A tryptophan on a loop of the target, a bacterial putative restriction endonuclease domain-containing protein, marked one edge of the binding site. From there the site ran across a helix and several strands, where nonpolar side chains lay among acidic and polar ones. The binder was a minibinder of 67 residues. All structures and changes in binding described here were computed, and none was confirmed by measurement.

The target sequence was: MVTETTTTPKSSIIYPESDGQPMADNTKQFRWIVTIQGGIDSLFKDDPNVFVAGDLLWYPVEGNNKLRVAPDVMVAFGRPKGDRGSYLQWKEDNIPPQVVFEVWSPGNTLSEMTKKLEFYQRYGVEEYYLYDPDKIDLVGWIRNENQLTSIETINGWVSPRLGVRFELSEEGLELYRPDGRKFSTYLQVETQRQQAEERANRLAEKLRELGIDPDAM

The starting binder sequence was: MNLSFEETEAILKAILEGTNAVIAVGKENPDFSEEADEFYVDRLWKLAYLNRFFDDYKDKNYPFLVQ

Computed backbone of the complex, before any changes:
């Protein structure tokens, strides 16, 4: 009689890069994920050892491809920038993401949120922020030893890892860089780019009036 | 409304304890009915609103004091 061996060799385990879930449940949630991820990535653009990702599957334990989560935004200090198909923690010097953001959507449940909270607590997350863009409300948890505990006062809170200050206004969540500047929305970035393009075009026109070919510079 | 600093701090503490209680209920009841889950989700976000409200009250009325 042949008995099946009970374990799959670790080197043959497949770690899917997608769990079949949508990146975002709605356009508002998506814009907030992009704003948060983009702002953090911009903030740390000159630090090659701060990895920022949106909707990337995180596997904390080798050999268990069912133990996973895809935070809306994750930040891993001490890990190099660069694309990954997934965050395989044992290939990342066993460094977990330390900061996680989740953007609430109407279909989310308390059970789902508390399972994520327990996951983040168990696997080394230091800061967990949960934002509801419809209600303009934010809750957060900060690690105290082995537990994620509720942040007592979230408005005005400064992330220990990011140095980002959180404010809530009638317009929504406002994220402030350490230098006091606010994170830009996608629309603000596009407007600034368009204005810079218009200024460059006006300079080119003036140079041509002086007989200078701006394209030869 | 005319709350002392100490009364405002007590209210903020009670809100935090309420938030922790909602989280504990969620952890203890992974198979909530849809109606029960929606009830506690609503409470979670109402507590978040109240926290901001009383924190703003504290900052407005007691700007010299630190927590």
């Amino acid at each position: 009689m042949v008995t099946e061996t009970t374990t799959t060799p670790k080197s043959s385990i497949i770690y899917p890069e997608s769990d079949g879930q949508p990146m975002a449940d709605n356009t508002k949630q998506f814009r907030w994920i992009v704003t948060i991820q983009g702002g953090i990535d911009s903030l740390f653009k000159d630090d090659p050892n701060v990895f920022v990702a949106g909707d990337l599957l995180w596997y904390p334990v080798e050999g268990n491809n069912k133990l996973r989560v895809a935070p809306d935004v994750m930040v891993a200090f001490g890990r190099p920038k660069g694309d990954r198909g997934s965050y395989l923690q044992w290939k990342e010097d066993n460094i977990p993401p330390q900061v996680v953001f989740e953007v609430w959507s109407p279909g989310n449940t308390l059970s789902e949120m508390t399972k994520k909270l327990e996951f983040y607590q168990r696997y080394g997350v230091e800061e967990y922020y949960l934002y509801d863009p419809d209600k303009i409300d934010l809750v957060g948890w900060i690690r105290n030893e082995n537990q994620l505990t509720s942040i007592e006062t979230i408005n005005g809170w400064v992330s220990p890892r990011l140095g980002v200050r959180f404010e809530l206004s009638e317009e929504g969540l406002e994220l402030y860089r350490p230098d006091g500047r606010k994170f830009s929305t996608y629309l603000q970035v596009e407007t600034q780019r368009q204005q810079a393009e218009e200024r460059a075009n006006r300079l080119a026109e003036k140079l041509r009036e002086l007989g200078i070919d701006p394209d030869a510079m | 409304m005319n709350l002392s600093f100490e009364e405002t701090e007590a209210i903020l503490k009670a809100i935090l304890e309420g938030t922790n209680a909602v989280i504990a209920v969620g952890k203890e009841n992974p198979d909530f009915s849809e109606e029960a889950d929606e009830f506690y989700v609503d409470r979670l976000w109402k507590l978040a609103y109240l926290n901001r409200f009383f924190d703003d009250y504290k900052d407005k009325n007691y700007p010299f004091l630190v927590q």

In the starting model, the binder's first helix reached from Leu110 to Glu152 of the target, and its second lay across target Trp104, Asp137 and Asn155. Each mutant was made from the running best, initially this design, and compared with it.

I read the prediction for D56A as a large loss for binding. Asp56, on the binder's second helix, had formed a hydrogen bond with target Asn155, whereas the alanine mutant could not be placed reliably on the target. A polar side chain may suit this loop better than a methyl group, although without a dependable structure the cause remained uncertain. Asp56 was retained.

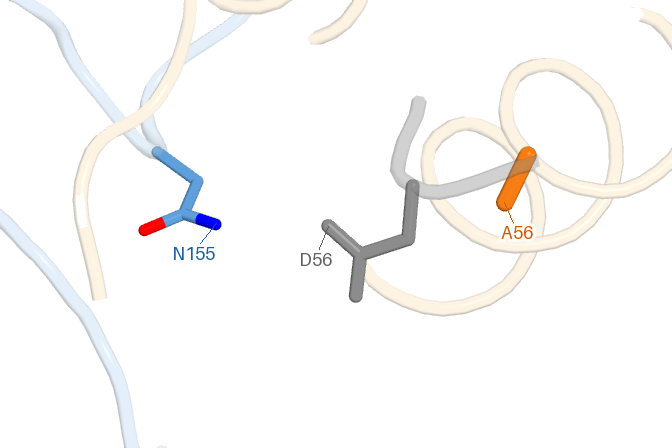
D56A is laid onto the earlier design's pose near target Asn155, with the old side chain gray, the new one orange and the target's residues blue. Only one of the repeated predictions is pictured each time, with dashes for its possible hydrogen bonds; the text counts only contacts that most of the models share.

With D37F, the binder was predicted to bind the target far less readily. Asp37, on its second helix, had rested against target Thr109 and Leu110 and hydrogen-bonded to the backbone of Leu110 and Ser111. The mutant gave no trustworthy complex and was dropped. Phenylalanine cannot accept such bonds, and its ring was probably too bulky to approach the backbone as closely.

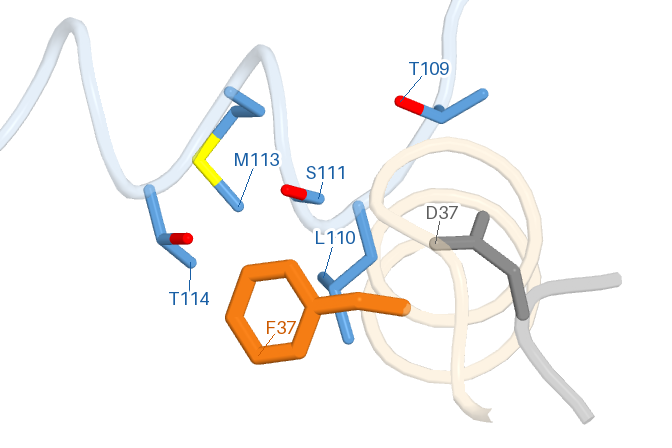
D37F is overlaid on the earlier pose beside target Thr109, Leu110, Ser111, Met113 and Thr114.

N51K, according to the model, likely disfavored complex formation. Like the asparagine before it, the lysine on the binder's second helix hydrogen-bonded to the backbone of target Glu152, and it also leaned against that residue. Elsewhere, binder Ile23 lost contact with target Met113. These small differences did not clearly explain the decline, and Asn51 stayed.

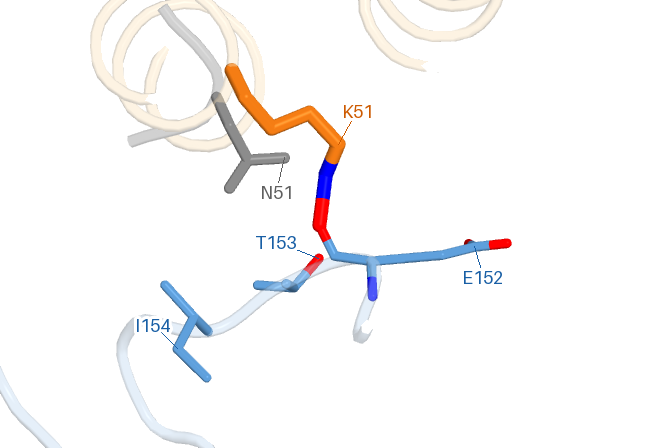
N51K is shown with target Glu152, Thr153 and Ile154.

Predicted affinity after V22M stood far below that of the running best. Val22, on the binder's first helix, had sat against target Leu110, and no reliable arrangement emerged with methionine. Since both side chains are nonpolar, the difficulty was presumably one of shape, with a long flexible chain replacing a compact branched one. Valine was kept.

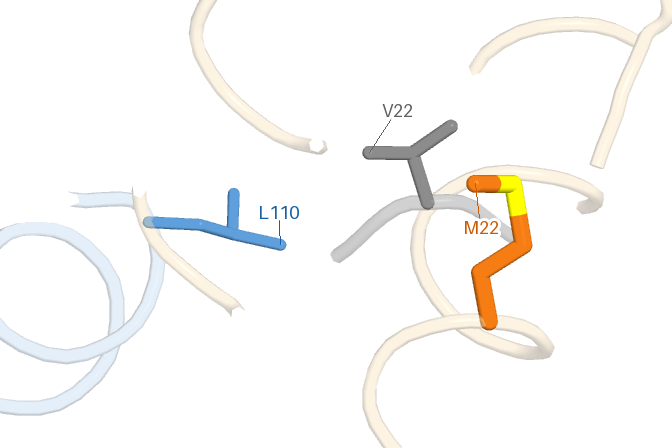
V22M is superimposed on the earlier pose next to target Leu110.

Relative to the running best, L44F was predicted to benefit binding. Leu44, on the binder's second helix, had only grazed target Leu110 and Met113, whereas phenylalanine settled against Met113, Leu130, Val139 and Trp141. Binder Ile23 shifted from target Met113 to Leu117, and some other first-helix contacts lapsed. The larger ring appeared to fill a hydrophobic hollow that leucine had scarcely entered. This mutant became the running best.

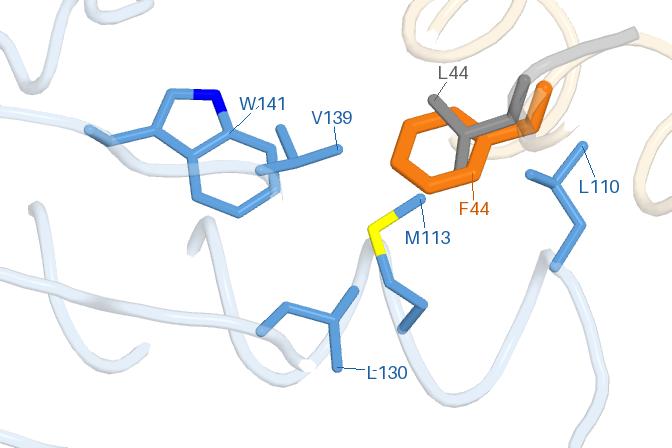
L44F is shown among target Leu110, Met113, Leu130, Val139 and Trp141.

As I read the computation, N20Y was a severe loss for binding. In the starting model, Asn20 of the binder's first helix had hydrogen-bonded to target Ser150. The tyrosine mutant had no dependable placement, so crowding by the much larger ring could only be suspected. It was not carried forward.

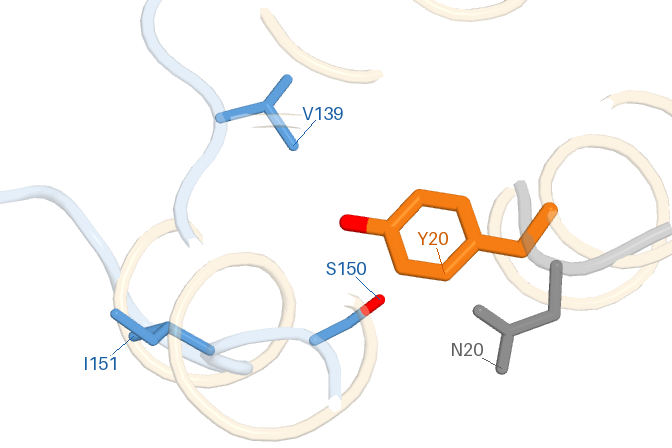
N20Y is laid onto the earlier pose near target Val139, Ser150 and Ile151.

Carrying K27L and D55S together, the binder was expected to bind the target far more readily. On its first helix, Leu27 kept the lysine's contact with target Glu118 and added Thr114. On its second, Ser55 exchanged the aspartate's hydrogen bond to target Thr153 for one to the backbone of Glu152, and lay against both. Binder Leu12 also reached target Glu152, although binder Glu9 brought a like charge near it. Better nonpolar packing at position 27 or less negative charge at 55 might have been responsible, but neither was tested alone. Both replacements entered the running best.

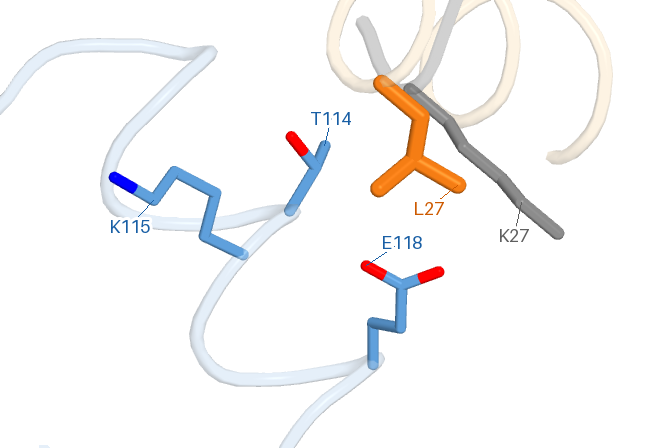
K27L is shown with target Thr114, Lys115 and Glu118.

A48L was computed to disfavor complex formation strongly. Ala48, on the binder's second helix, had scarcely reached target Val139. Leucine made fuller contact, but binder Trp45 lost its own contact with Val139, and packing against target Glu152 and Asn155 diminished. The added bulk may have wedged the surfaces apart, and alanine remained in place.

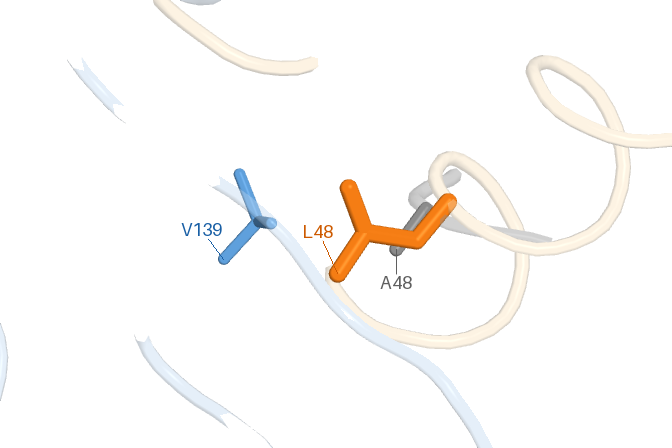
A48L is shown beside target Val139.

Modelled affinity after V41A stood about level with that of the running best. Val41, on the binder's second helix, had touched target Trp104, Thr109 and Leu110, of which alanine reached only Trp104. Binder Asp37 meanwhile gained hydrogen bonding to target Ser111, and binder Phe44 met target Leu110, perhaps offsetting the loss. The running best kept Val41.

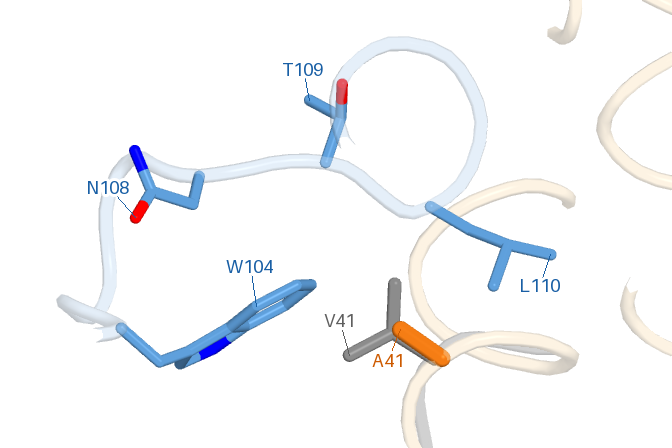
V41A is shown with target Trp104, Asn108, Thr109 and Leu110.

D59V was, by prediction, beneficial for binding relative to the running best. Asp59, late in the binder's second helix, had merely brushed target Thr153, whereas valine nestled against it. Threonine offers a methyl group for nonpolar contact, and removing a negative charge in the neighbourhood of target Glu152 may also have helped. The replacement was carried forward.

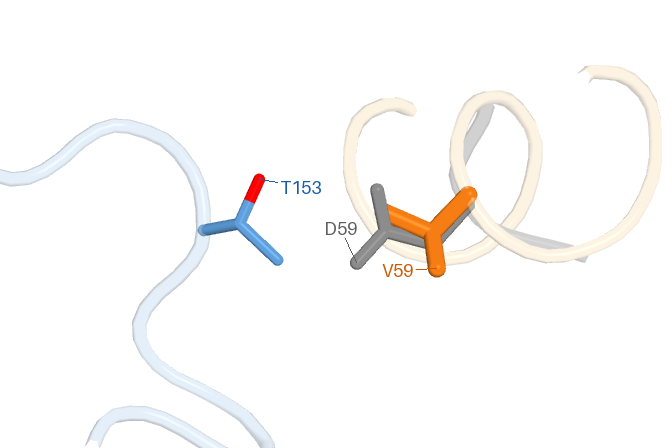
D59V is shown next to target Thr153.

To my reading, D56H was a large predicted loss for binding. Binder Asp56 had lain against target Asn155 and hydrogen-bonded to it, but histidine found no steady partner. The adjacent binder Ser55 also lost its packing against target Glu152 and Thr153. The ring seemed to fit poorly beside this loop, and the mutant was set aside despite contacts gained around target Leu110 and Ser111.

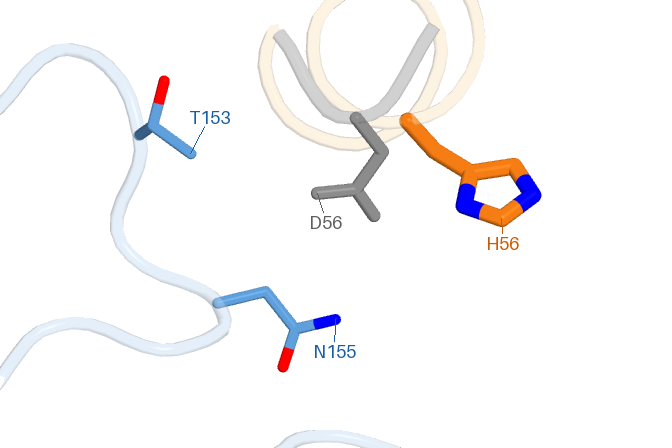
D56H is shown with target Thr153 and Asn155.

After L16T, the modelled binder bound the target less readily. Leu16, on its first helix, had lightly touched target Ser150, while threonine lay against Glu152. Some contacts formed elsewhere, but binder Leu12 parted from target Glu152 and binder Trp45 from target Val139. Threonine's lower helix propensity may have mattered more than this mixed exchange. Leucine was retained.

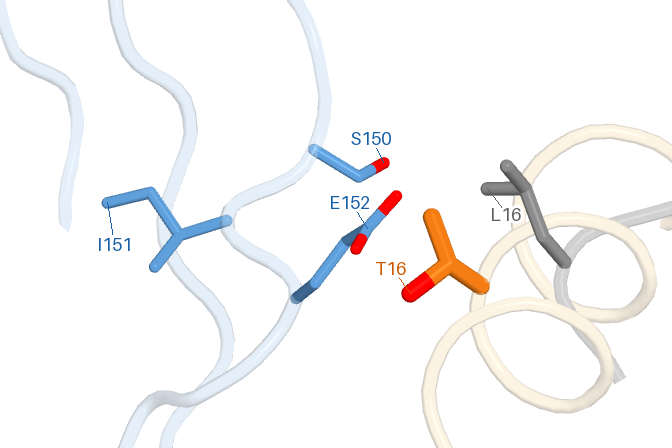
L16T is shown near target Ser150, Ile151 and Glu152.

D56N, in the prediction, left complex formation essentially unaffected. Binder Asn56 lacked the aspartate's hydrogen bond to target Asn155 and only skimmed that residue and Thr153. Neither the bond nor the charge therefore appeared essential. Set beside alanine and histidine, the result suggested that the position needed a polar side chain of about aspartate's size and shape. The running best was unchanged.

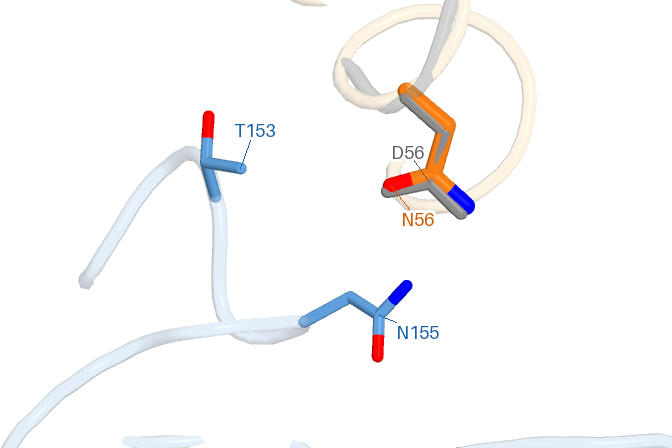
D56N is shown with target Thr153 and Asn155.

Computed affinity after A48K fell below that of the running best. Where binder Ala48 had made only glancing contact with target Asp137 and Val139, lysine lay along Val139 and hydrogen-bonded to Ser150. Binder Phe44, however, lost target Leu130. As with leucine, a larger residue here seemed to disturb a neighbouring aromatic, though lysine's flexibility may have softened the cost. Alanine again stayed.

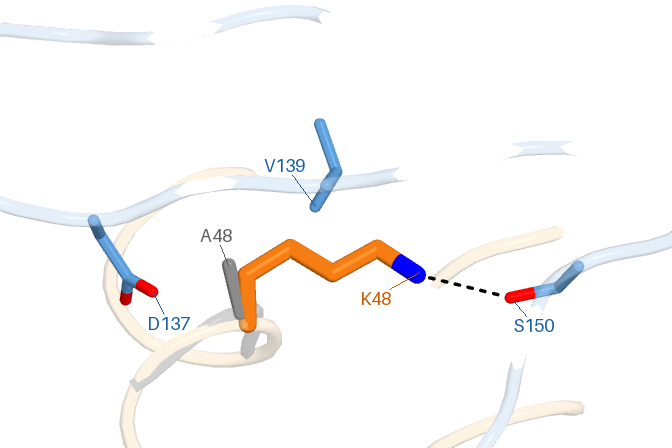
A48K is shown among target Asp137, Val139 and Ser150.

Compared with the running best, Y49K was expected to be detrimental to binding. Tyr49, on the binder's second helix, had made a backbone hydrogen bond to target Asp137. Lysine formed a salt bridge with Asp137 and a hydrogen bond to the backbone of target Lys135, but binder Ile23, Trp45 and Ser55 lost contact with target Thr114, Val139 and Glu152, respectively. The new polar interactions, which must compete with water, and some first-helix gains apparently did not repay those losses. Tyrosine was kept.

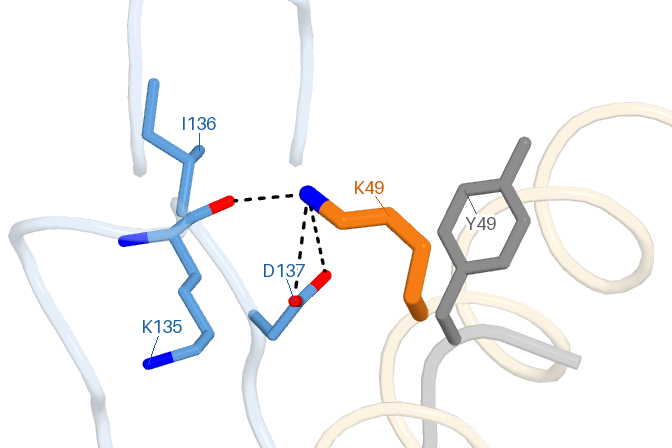
Y49K is shown with target Lys135, Ile136 and Asp137.

I took the prediction for G26I with V41M as a heavy loss for binding. On the binder's first helix, isoleucine pressed against target Leu110, Ser111 and Thr114, which glycine had hardly reached. On its second, methionine kept the valine's contact with target Trp104 but lost Leu110, as did binder Val22 and Tyr40. Crowding around that leucine was a plausible cause, although it could not be assigned to either replacement alone. Neither was adopted.

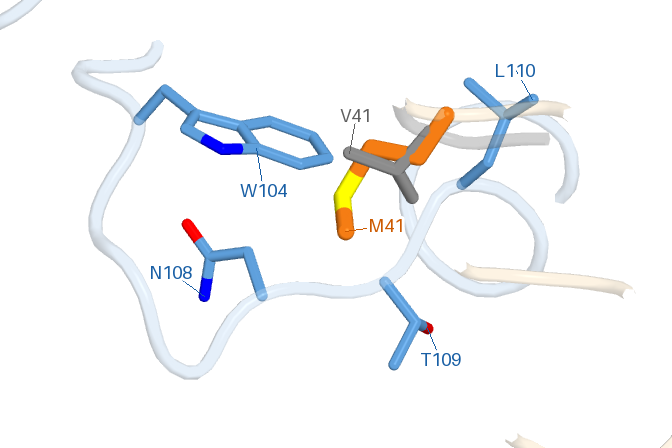
V41M is shown with target Trp104, Asn108, Thr109 and Leu110.

The best design overall carried K27L, L44F, D55S and D59V. Its interface was modelled with confidence, and its predicted binding was far better than that of the starting design.

Its sequence was: MNLSFEETEAILKAILEGTNAVIAVGLENPDFSEEADEFYVDRFWKLAYLNRFFSDYKVKNYPFLVQ

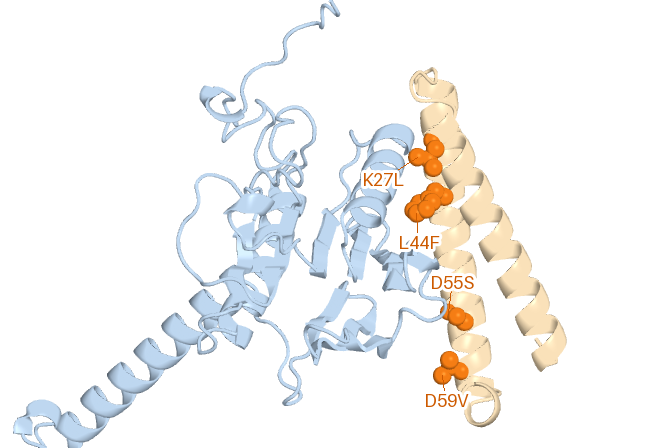
The whole final complex is shown with the target pale blue, the binder pale orange and the side chains that differ from the start as orange spheres.

Taken together, the predictions favored a binder with an aromatic centre on its second helix. Phe44 occupied the target's hollow of Met113, Leu130, Val139 and Trp141, and binder Trp45, which was never varied, spread from target Trp104 to Val139. Beside these rings, binder position 48 did best as a small alanine. A compact nonpolar side chain was preferred at binder position 59, facing target Thr153, and at 22, facing target Leu110, while position 41 accepted either valine or alanine. Binder Leu27 and Ser55 were strongly favored as a pair, and Leu16 and Tyr49 were better retained.

Around this centre, the predictions favored short polar side chains on the binder: Asp37 against the target backbone at Leu110, Asn20 near target Ser150, Asn51 at the backbone of target Glu152, and aspartate or asparagine at position 56 beside target Asn155. They argued against rings at binder positions 20, 37 and 56, against trimming 56 to alanine, against lysine at 48, 49 or 51, and against added bulk around target Leu110. A new contact was not enough in itself, since several replacements that touched more of the target did so while other binder residues lost their packing, and predicted binding fell.